The target was methylated-DNA--[protein]-cysteine S-methyltransferase from the Terrabacteria group.

Target sequence: MKEETITVHGYHFRVCYEGEEIDGIYRTEQKGKKAGSPVVQKLESQLKEYWEGERKYFDVKLQMKGTDFQIACWKALLKIPYGETRSYQEIASMVGKEKACRAVGQAIHQNPFIIVVPCHRVISKNGSLGGYFYGEDMKRHLLEIEKSEPSHGIIDYRK

Starting minibinder sequence: DVMEELMEMMREFFRSVDNEEEFNRNLVDFLEEVDRRAGDRASEREFAFFMFVLEQEWKRRYQ

Backbone model:
């Protein structure tokens, strides 16, 4: 497994990959360099387009590794459209695990693909952010970008 | 102490499964029982730690 560190829009990301598949995308404090590998160059370009408001969906290959429970939760996150949010209970319902909602919340926080698998689109029922493994500052910024797109519907983060 | 209870439940769960397929098949029922037993007694930080340890043990055994 190989890794590179990149910087996009002032945020630094450690990208783990194997061949043409991404194994992880993590926030780091280490300033990145220009991406060298083709797969990381593709991700870097798509992240730049996303931060500029030009991209809504990512076209990169992810190698998801985790328990079947974790993978089910992460795949459910991918179904949340750009500009929309869901509650933790709504995600638990999507995966048929309403009685394990706290565990669903932890699986969401354990998401190994920041931004690309959109855990930032999950908020508490009362509209609070509910935490974010990669920092609430970034979660707020990501939600603001998606909310401010002129061609998208209005996102209501409060109830 | 609720964390001692949850850790003992985790140890029993891992003793009750023989392989990764059984682990995955039974994991949701186990997590539902953990959620029920923890209730308000476990803080979010304590529950996050429990889930972290569970993931690490899964990795140790099956990865």
């Amino acid at each position: 497994m190989k890794e590179e560190t990149i910087t996009v829009h002032g945020y630094h990301f450690r990208v783990c990959y194997e061949g043409e598949e991404i194994d992880g995308i993590y926030r780091t404090e280490q300033k990145g360099k220009k991406a060298g590998s083709p797969v990381v160059q593709k991700l870097e370009s798509q992240l730049k387009e996303y931060w500029e408001g030009e991209r809504k969906y990512f076209d990169v290959k992810l190698q998801m590794k985790g328990t079947d429970f974790q993978i089910a939760c992460w795949k459910a996150l991918l179904k949340i459209p750009y500009g929309e949010t869901r509650s933790y209970q709504e995600i638990a319902s999507m995966v048929g695990k309403e009685k394990a909602c706290r565990a669903v919340g932890q699986a969401i926080h354990q998401n190994p693909f920041i931004i690309v698998v959109p855990c930032h689109r999950v908020i508490s029922k009362n509209g609070s952010l509910g935490g974010y493994f990669y920092g609430e500052d970034m979660k707020r910024h990501l939600l603001e970008i998606e909310k401010s797109e002129p061609s998208h519907g209005i996102i209501d983060y409060r109830k | 102490d609720v964390m001692e209870e949850l850790m003992e439940m985790m140890r029993e769960f891992f003793r009750s499964v023989d392989n990764e397929e059984e682990f995955n098949r039974n994991l949701v029922d186990f997590l539902e029982e953990v959620d029920r037993r923890a209730g308000d007694r476990a803080s979010e930080r304590e529950f996050a730690f429990f889930m972290f340890v569970l993931e690490q043990e899964w990795k140790r055994r099956y990865q």

All structures and binding effects described here came from computation, and none was measured.

The first mutant, Phe47Val, ranked far worse than the starting design, which served as the template. In the binder's third helix, Phe47 had rested against Arg102, Ala103 and Gln106 of the target, whereas the valine mutant could not be placed on the target with confidence. A short, branched side chain probably could not cover the helical surface that the ring had spanned.

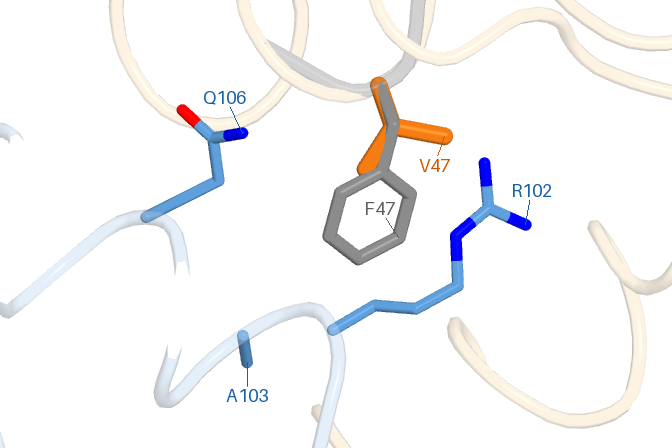
Phe47Val is overlaid on the template's pose beside target Arg102, Ala103 and Gln106, with the old side chain in gray, the new one in orange and target residues in blue. Throughout, dashed lines are the polar contacts of just the one model drawn; the description keeps to bonds found in a majority of the models.

Predicted binding was reduced by Phe49Leu, in the same helix. Neither side chain made a lasting contact with the target, and the only interface change was an added contact between binder Val28 and target Phe69. The contacts therefore did not explain the loss.

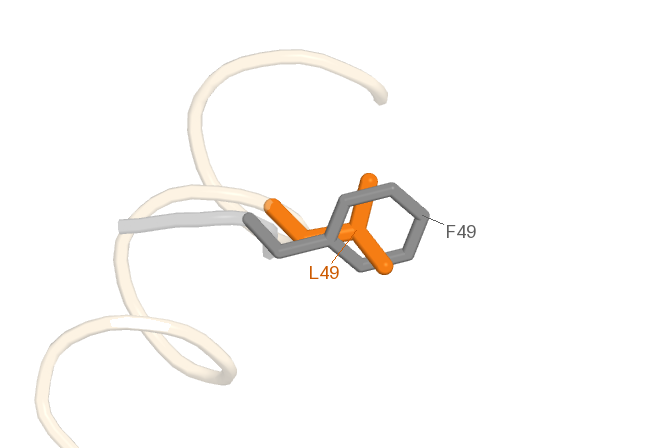
Phe49Leu is shown with no target residue near enough to be drawn.

Trp58Thr was predicted to be severely damaging. Near the end of the third helix, the tryptophan had lain against the target's loop residues Gly66 and Thr67; with threonine, no reliable complex emerged. Glycine leaves the backbone exposed to a flat ring, and threonine was presumably too small to take over that role.

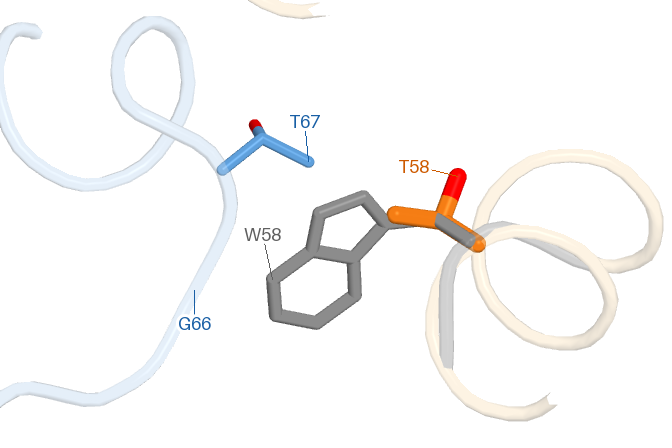
Trp58Thr is superimposed on the template's pose next to target Gly66 and Thr67.

With Phe23Tyr, predicted binding fell sharply. Phe23, in the binder's second helix, had also touched target Thr67, and adding a single hydroxyl left the binding mode uncertain. The ring may have occupied a space with no room or hydrogen-bonding partner for a polar tip.

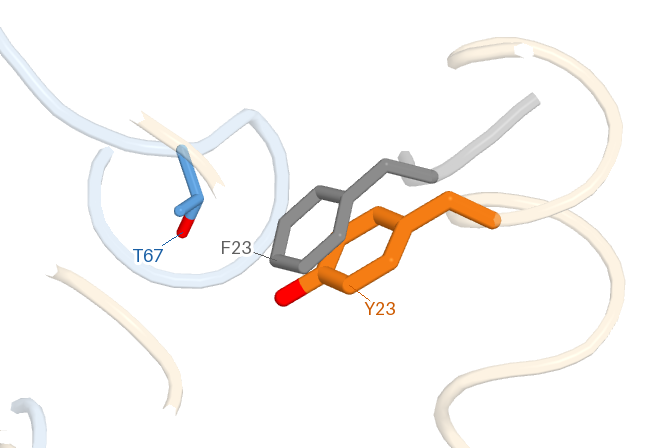
Phe23Tyr is shown beside target Thr67.

The mutant Asn24Gln + Asp35Glu + Ala38Val ranked better and became the template. All three substitutions lay in the second helix. Gln24 kept the asparagine's packing against target Asp68 and its hydrogen bond to that residue's backbone, and also reached Thr67. Asp35 had only leaned on target Arg102, but Glu35 touched Ala100 as well and formed hydrogen bonds to the backbone of Cys101, Arg102 and Ala103. These three residues begin a target helix, where free backbone NH groups suit a carboxylate, and the extra methylene apparently brought it within reach. Val38 lost the alanine's faint contact with Arg102. The new hydrogen bonds offered a plausible reason for the gain, although no substitution was isolated.

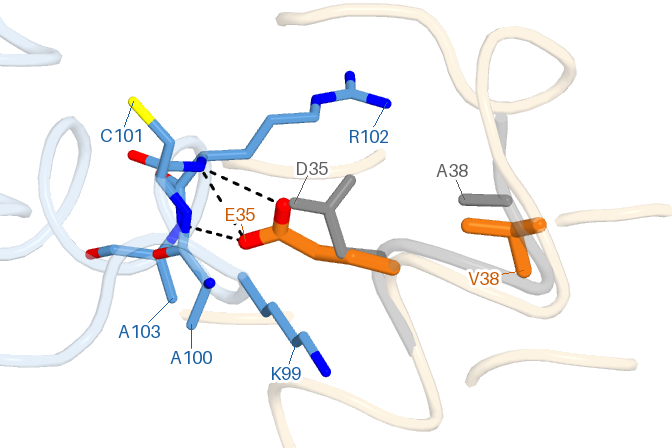
Asp35Glu and Ala38Val are shown with the target segment from Lys99 to Ala103.

Leu27Tyr + Glu32Ala + Glu35Trp greatly reduced predicted binding and gave no dependable model of the complex. In the template, Leu27 had contacted target Thr67, and Glu32 had lain along Lys99 and Ala100. The mutant enlarged the first side chain, truncated the second and replaced the backbone-binding carboxylate of Glu35 with a bulky indole. Any of these changes could have been responsible.

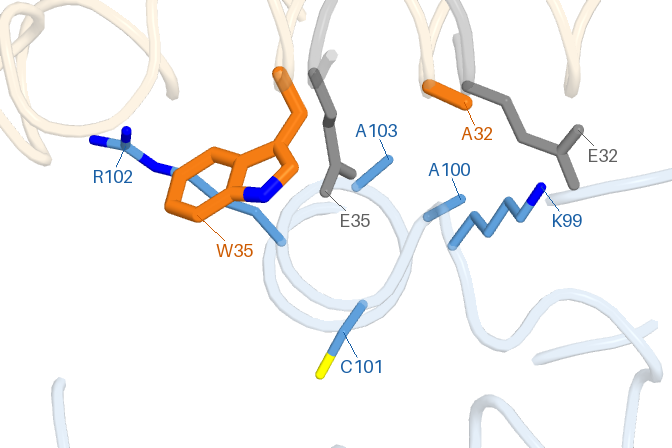
Glu35Trp and Glu32Ala are shown near target Lys99, Ala100, Cys101, Arg102 and Ala103.

Gln24Thr + Ala42Asp + Ser43Asp ranked far below the template, and its position on the target was unresolved. Threonine may have been too short to preserve the hydrogen bond from Gln24 to the backbone of target Asp68. Ala42 and Ser43, in the loop between the binder's second and third helices, had bonded to target Arg102 through their main chain. Aspartates might seem good partners for an arginine, but they could have distorted this loop. The effects could not be separated.

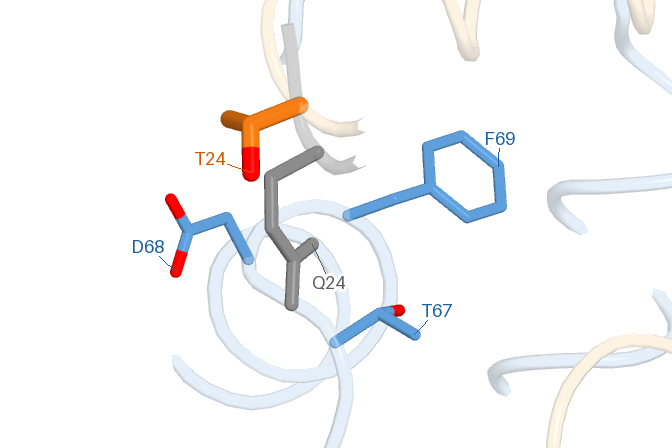
Gln24Thr is shown with target Thr67, Asp68 and Phe69.

Leu27Phe + Glu32Asp + Phe52Leu was predicted to be highly damaging. Phe27 met target Phe69 where the leucine had met Thr67, the shorter Asp32 only grazed Lys99 and Ala100, and Leu52 lost the phenylalanine's marginal contact with Gln110. Binder Glu35 and Glu44 both gained salt bridges to target Arg102, but Glu35 gave up its contact with Ala100 and its hydrogen bonds to the Cys101 and Arg102 backbone. Added charge pairing evidently did not make up for the combined losses.

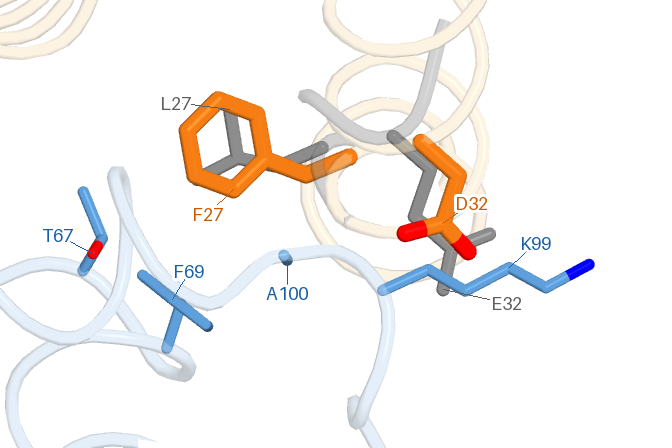
Glu32Asp and Leu27Phe are shown with target Thr67, Phe69, Lys99 and Ala100.

Phe52Lys alone ranked far worse. No trustworthy arrangement of the complex was found, although Phe52, in the third helix, had merely brushed target Gln110. So small a contact did not account for the result; the ring may instead have supported the binder's own structure.

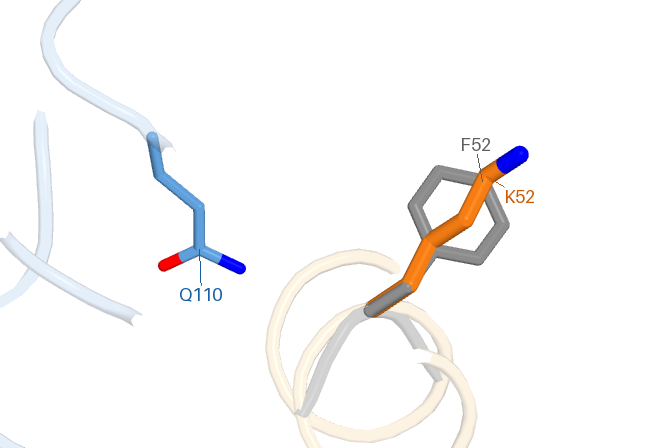
Phe52Lys is laid over the template's pose near target Gln110.

Met10Ile, in the binder's first helix, reduced predicted binding. Neither residue engaged the target steadily, and binder Glu44 gained a salt bridge to target Arg102, so the contacts offered no explanation. A β-branched residue may have fitted the helix less well than methionine.

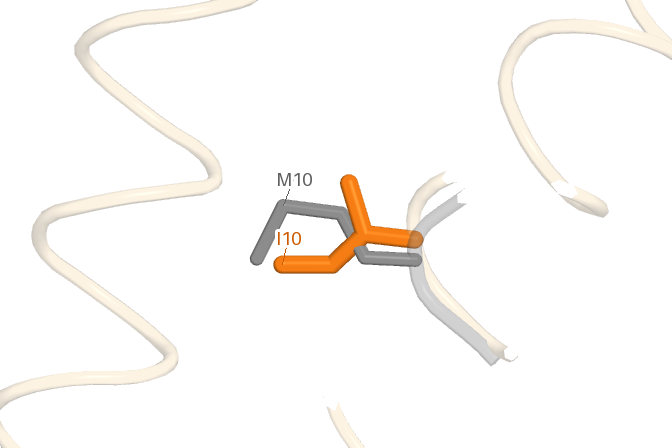
Met10Ile is shown without target residues, none being close enough to draw.

Predicted binding was improved by Met51Phe, and this mutant took over as the template. From the middle of the third helix, methionine had contacted target Ala103 and Gln106. Phenylalanine retained both and added Phe69, Ala107 and Gln110. The broad ring appeared to fill the space over the two small alanines while reaching an aromatic partner on a second target helix.

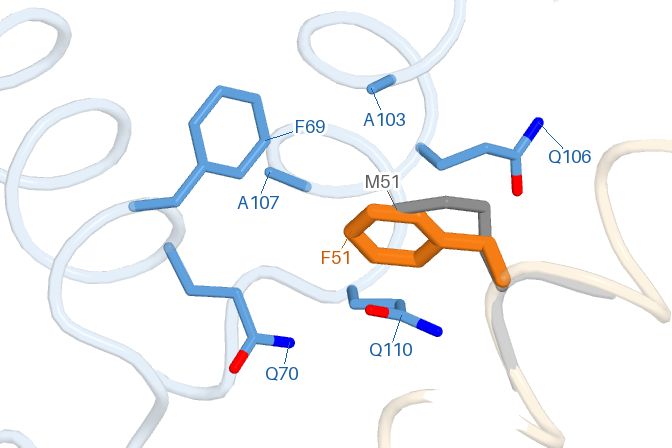
Met51Phe is shown among target Phe69, Gln70, Ala103, Gln106, Ala107 and Gln110.

On this new template, Phe52Lys was predicted to be strongly damaging. This time a complex could be modelled, and lysine skimmed target Gln110 much as phenylalanine had. With the contacts essentially the same, an indirect cost of exchanging a hydrophobic ring for a charge seemed the likelier cause.

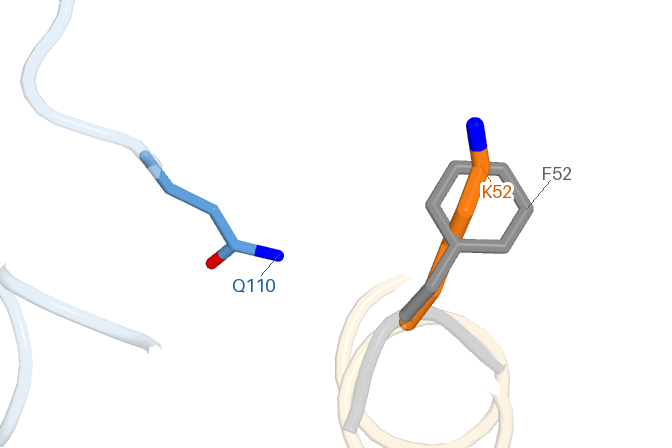
Phe52Lys is shown next to target Gln110.

The mutant Glu35Arg + Glu44Ala + Phe47Val ranked much worse and had no well-defined placement. Arg35 brought a positive charge to the position that had bound the start of the target helix at Cys101 to Ala103. Ala44 removed a carboxylate that had lightly touched target Arg102 and Gln106, and Val47 removed the ring covering those residues and Ala103. Phe47Val had been very damaging in the earlier prediction by itself, so the cost of the other two substitutions remained unknown.

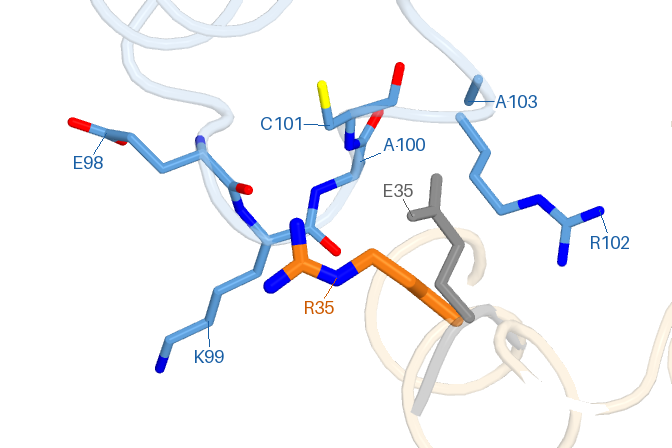
Glu35Arg is overlaid on the template's pose beside the target segment from Glu98 to Ala103.

Glu55Val was predicted to be advantageous and was carried forward into the template. The glutamate, in the third helix, had packed against target Gln70 and formed a hydrogen bond to Gln110. Valine kept only the Gln70 contact, while binder Glu44 gained a salt bridge to target Arg102. A compact nonpolar group may have been easier to bury than a carboxylate, even at the price of a hydrogen bond. The salt bridge was a doubtful explanation, since it had also appeared in lower-ranking mutants.

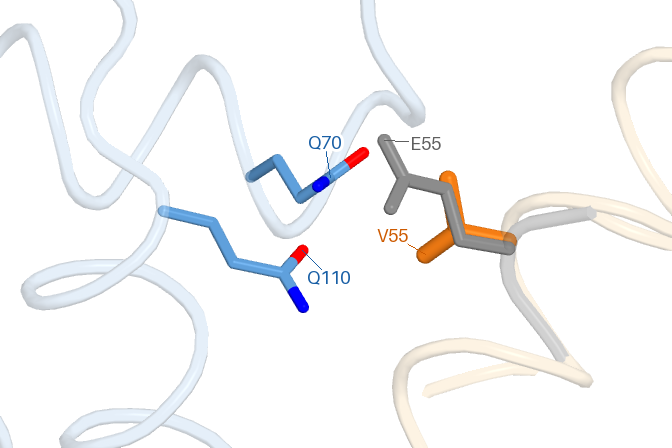
Glu55Val is shown with target Gln70 and Gln110.

Leu31Trp left predicted binding essentially unchanged and was not retained. In the second helix, tryptophan touched the same target residues as leucine, Phe69 and Ala103. However, binder Glu35 lost its hydrogen bond to the Ala103 backbone, and binder Phe51 lost contact with Phe69. The extra bulk seemed to displace neighboring interactions without extending the interface.

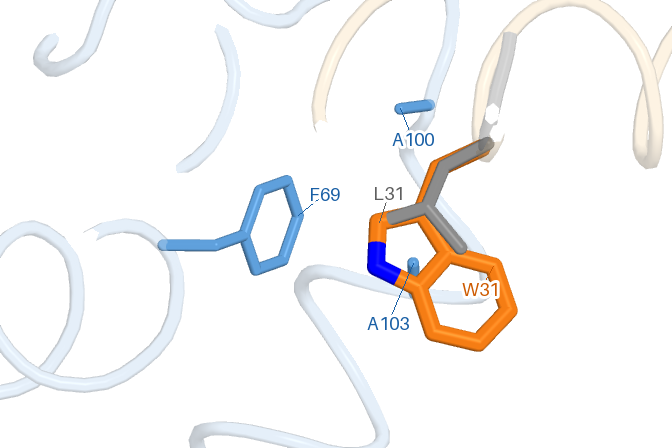
Leu31Trp is shown with target Phe69, Ala100 and Ala103.

Trp58Tyr was predicted to be tolerated, ranking about level with the template, which was kept. Tyrosine preserved the packing on target Gly66 and Thr67 and added a hydrogen bond to the Gly66 backbone, while the salt bridge from binder Glu44 to target Arg102 disappeared. Set beside the threonine mutant, this suggested that the loop called for a broad ring, though not specifically an indole.

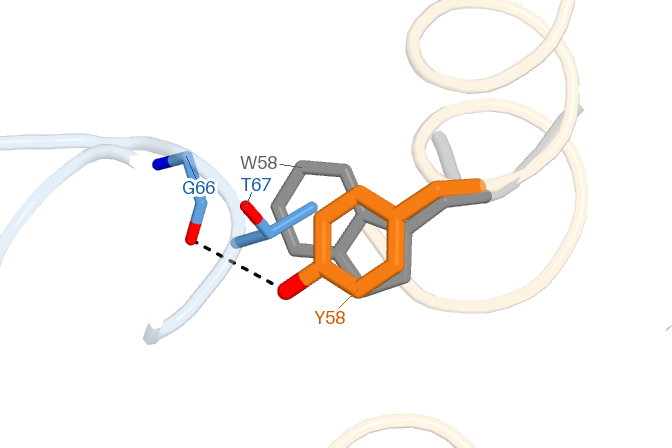
Trp58Tyr is shown against target Gly66 and Thr67.

Glu35Ile caused a large reduction in predicted binding. Isoleucine could not form the glutamate's hydrogen bonds to the target backbone and made only glancing contact with Ala100, Arg102 and Ala103. The disturbance spread, as binder Glu32 lost target Ala100 and binder Phe51 lost target Phe69 and Ala103. This single substitution supported the view that Glu35 anchored the surrounding interface.

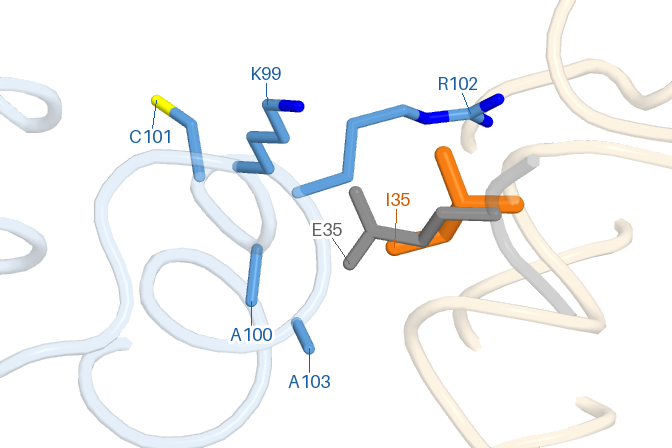
Glu35Ile is shown with target residues Lys99 through Ala103.

Phe49Ile + Phe51Met + Trp58Tyr ranked worse than the template. Met51 contacted only target Ala103 and Gln106, giving up the ring's contacts with Phe69, Gln70, Ala107 and Gln110. Tyr58 again bonded to the target's Gly66 backbone, and position 49 still had no persistent target contact. The single mutants pointed to the return of methionine as a likely cause, with a possible contribution from the loss of Phe49.

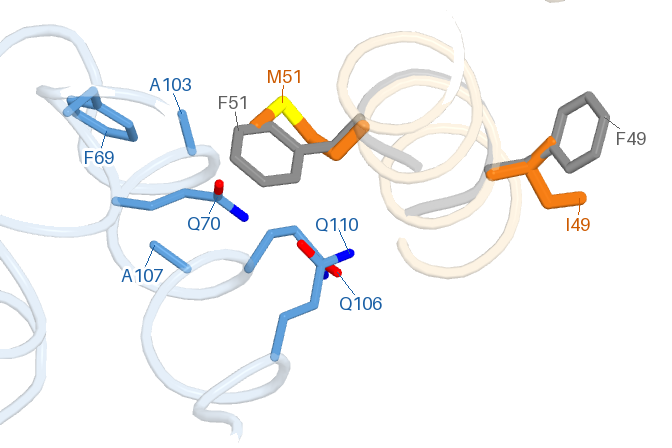
Phe51Met and Phe49Ile are shown with target Phe69, Gln70, Ala103, Gln106, Ala107 and Gln110.

The best design overall carried Asn24Gln + Asp35Glu + Ala38Val + Met51Phe + Glu55Val. It ranked far better than the starting design, and its interface was predicted with confidence.

Final sequence: DVMEELMEMMREFFRSVDNEEEFQRNLVDFLEEVERRVGDRASEREFAFFFFVLVQEWKRRYQ

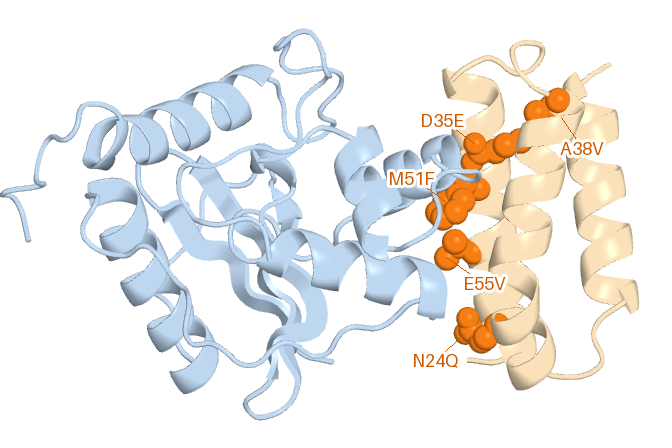
The final complex is shown with the target in pale blue, the binder in pale orange and side chains that differ from the start as orange spheres.

For this target, the predictions favored a glutamate at binder position 35, able to reach the target backbone at Cys101 to Ala103, together with a binder loop that offered the main chain of Gly39, Ala42 and Ser43 to target Arg102. They favored phenylalanines at binder positions 47 and 51 over the target helix bearing Ala103 and Gln106, and valine over glutamate at 55, beside target Gln70. The target's Gly66 and Thr67 were best served by phenylalanine at binder position 23 and tryptophan or tyrosine at 58. Binder Leu27, Glu32 and Gln24, the last bonded to the target's Asp68 backbone, were also part of the favored interface, though never tested singly, and leucine sufficed at 31.

The predictions argued against small side chains at binder positions 47 and 58, a hydroxyl on the ring at 23 and the loss of the carboxylate at 35. They also disfavored the replacements tried for binder Met10, Phe49 and Phe52, even though these residues made little or no contact with the target.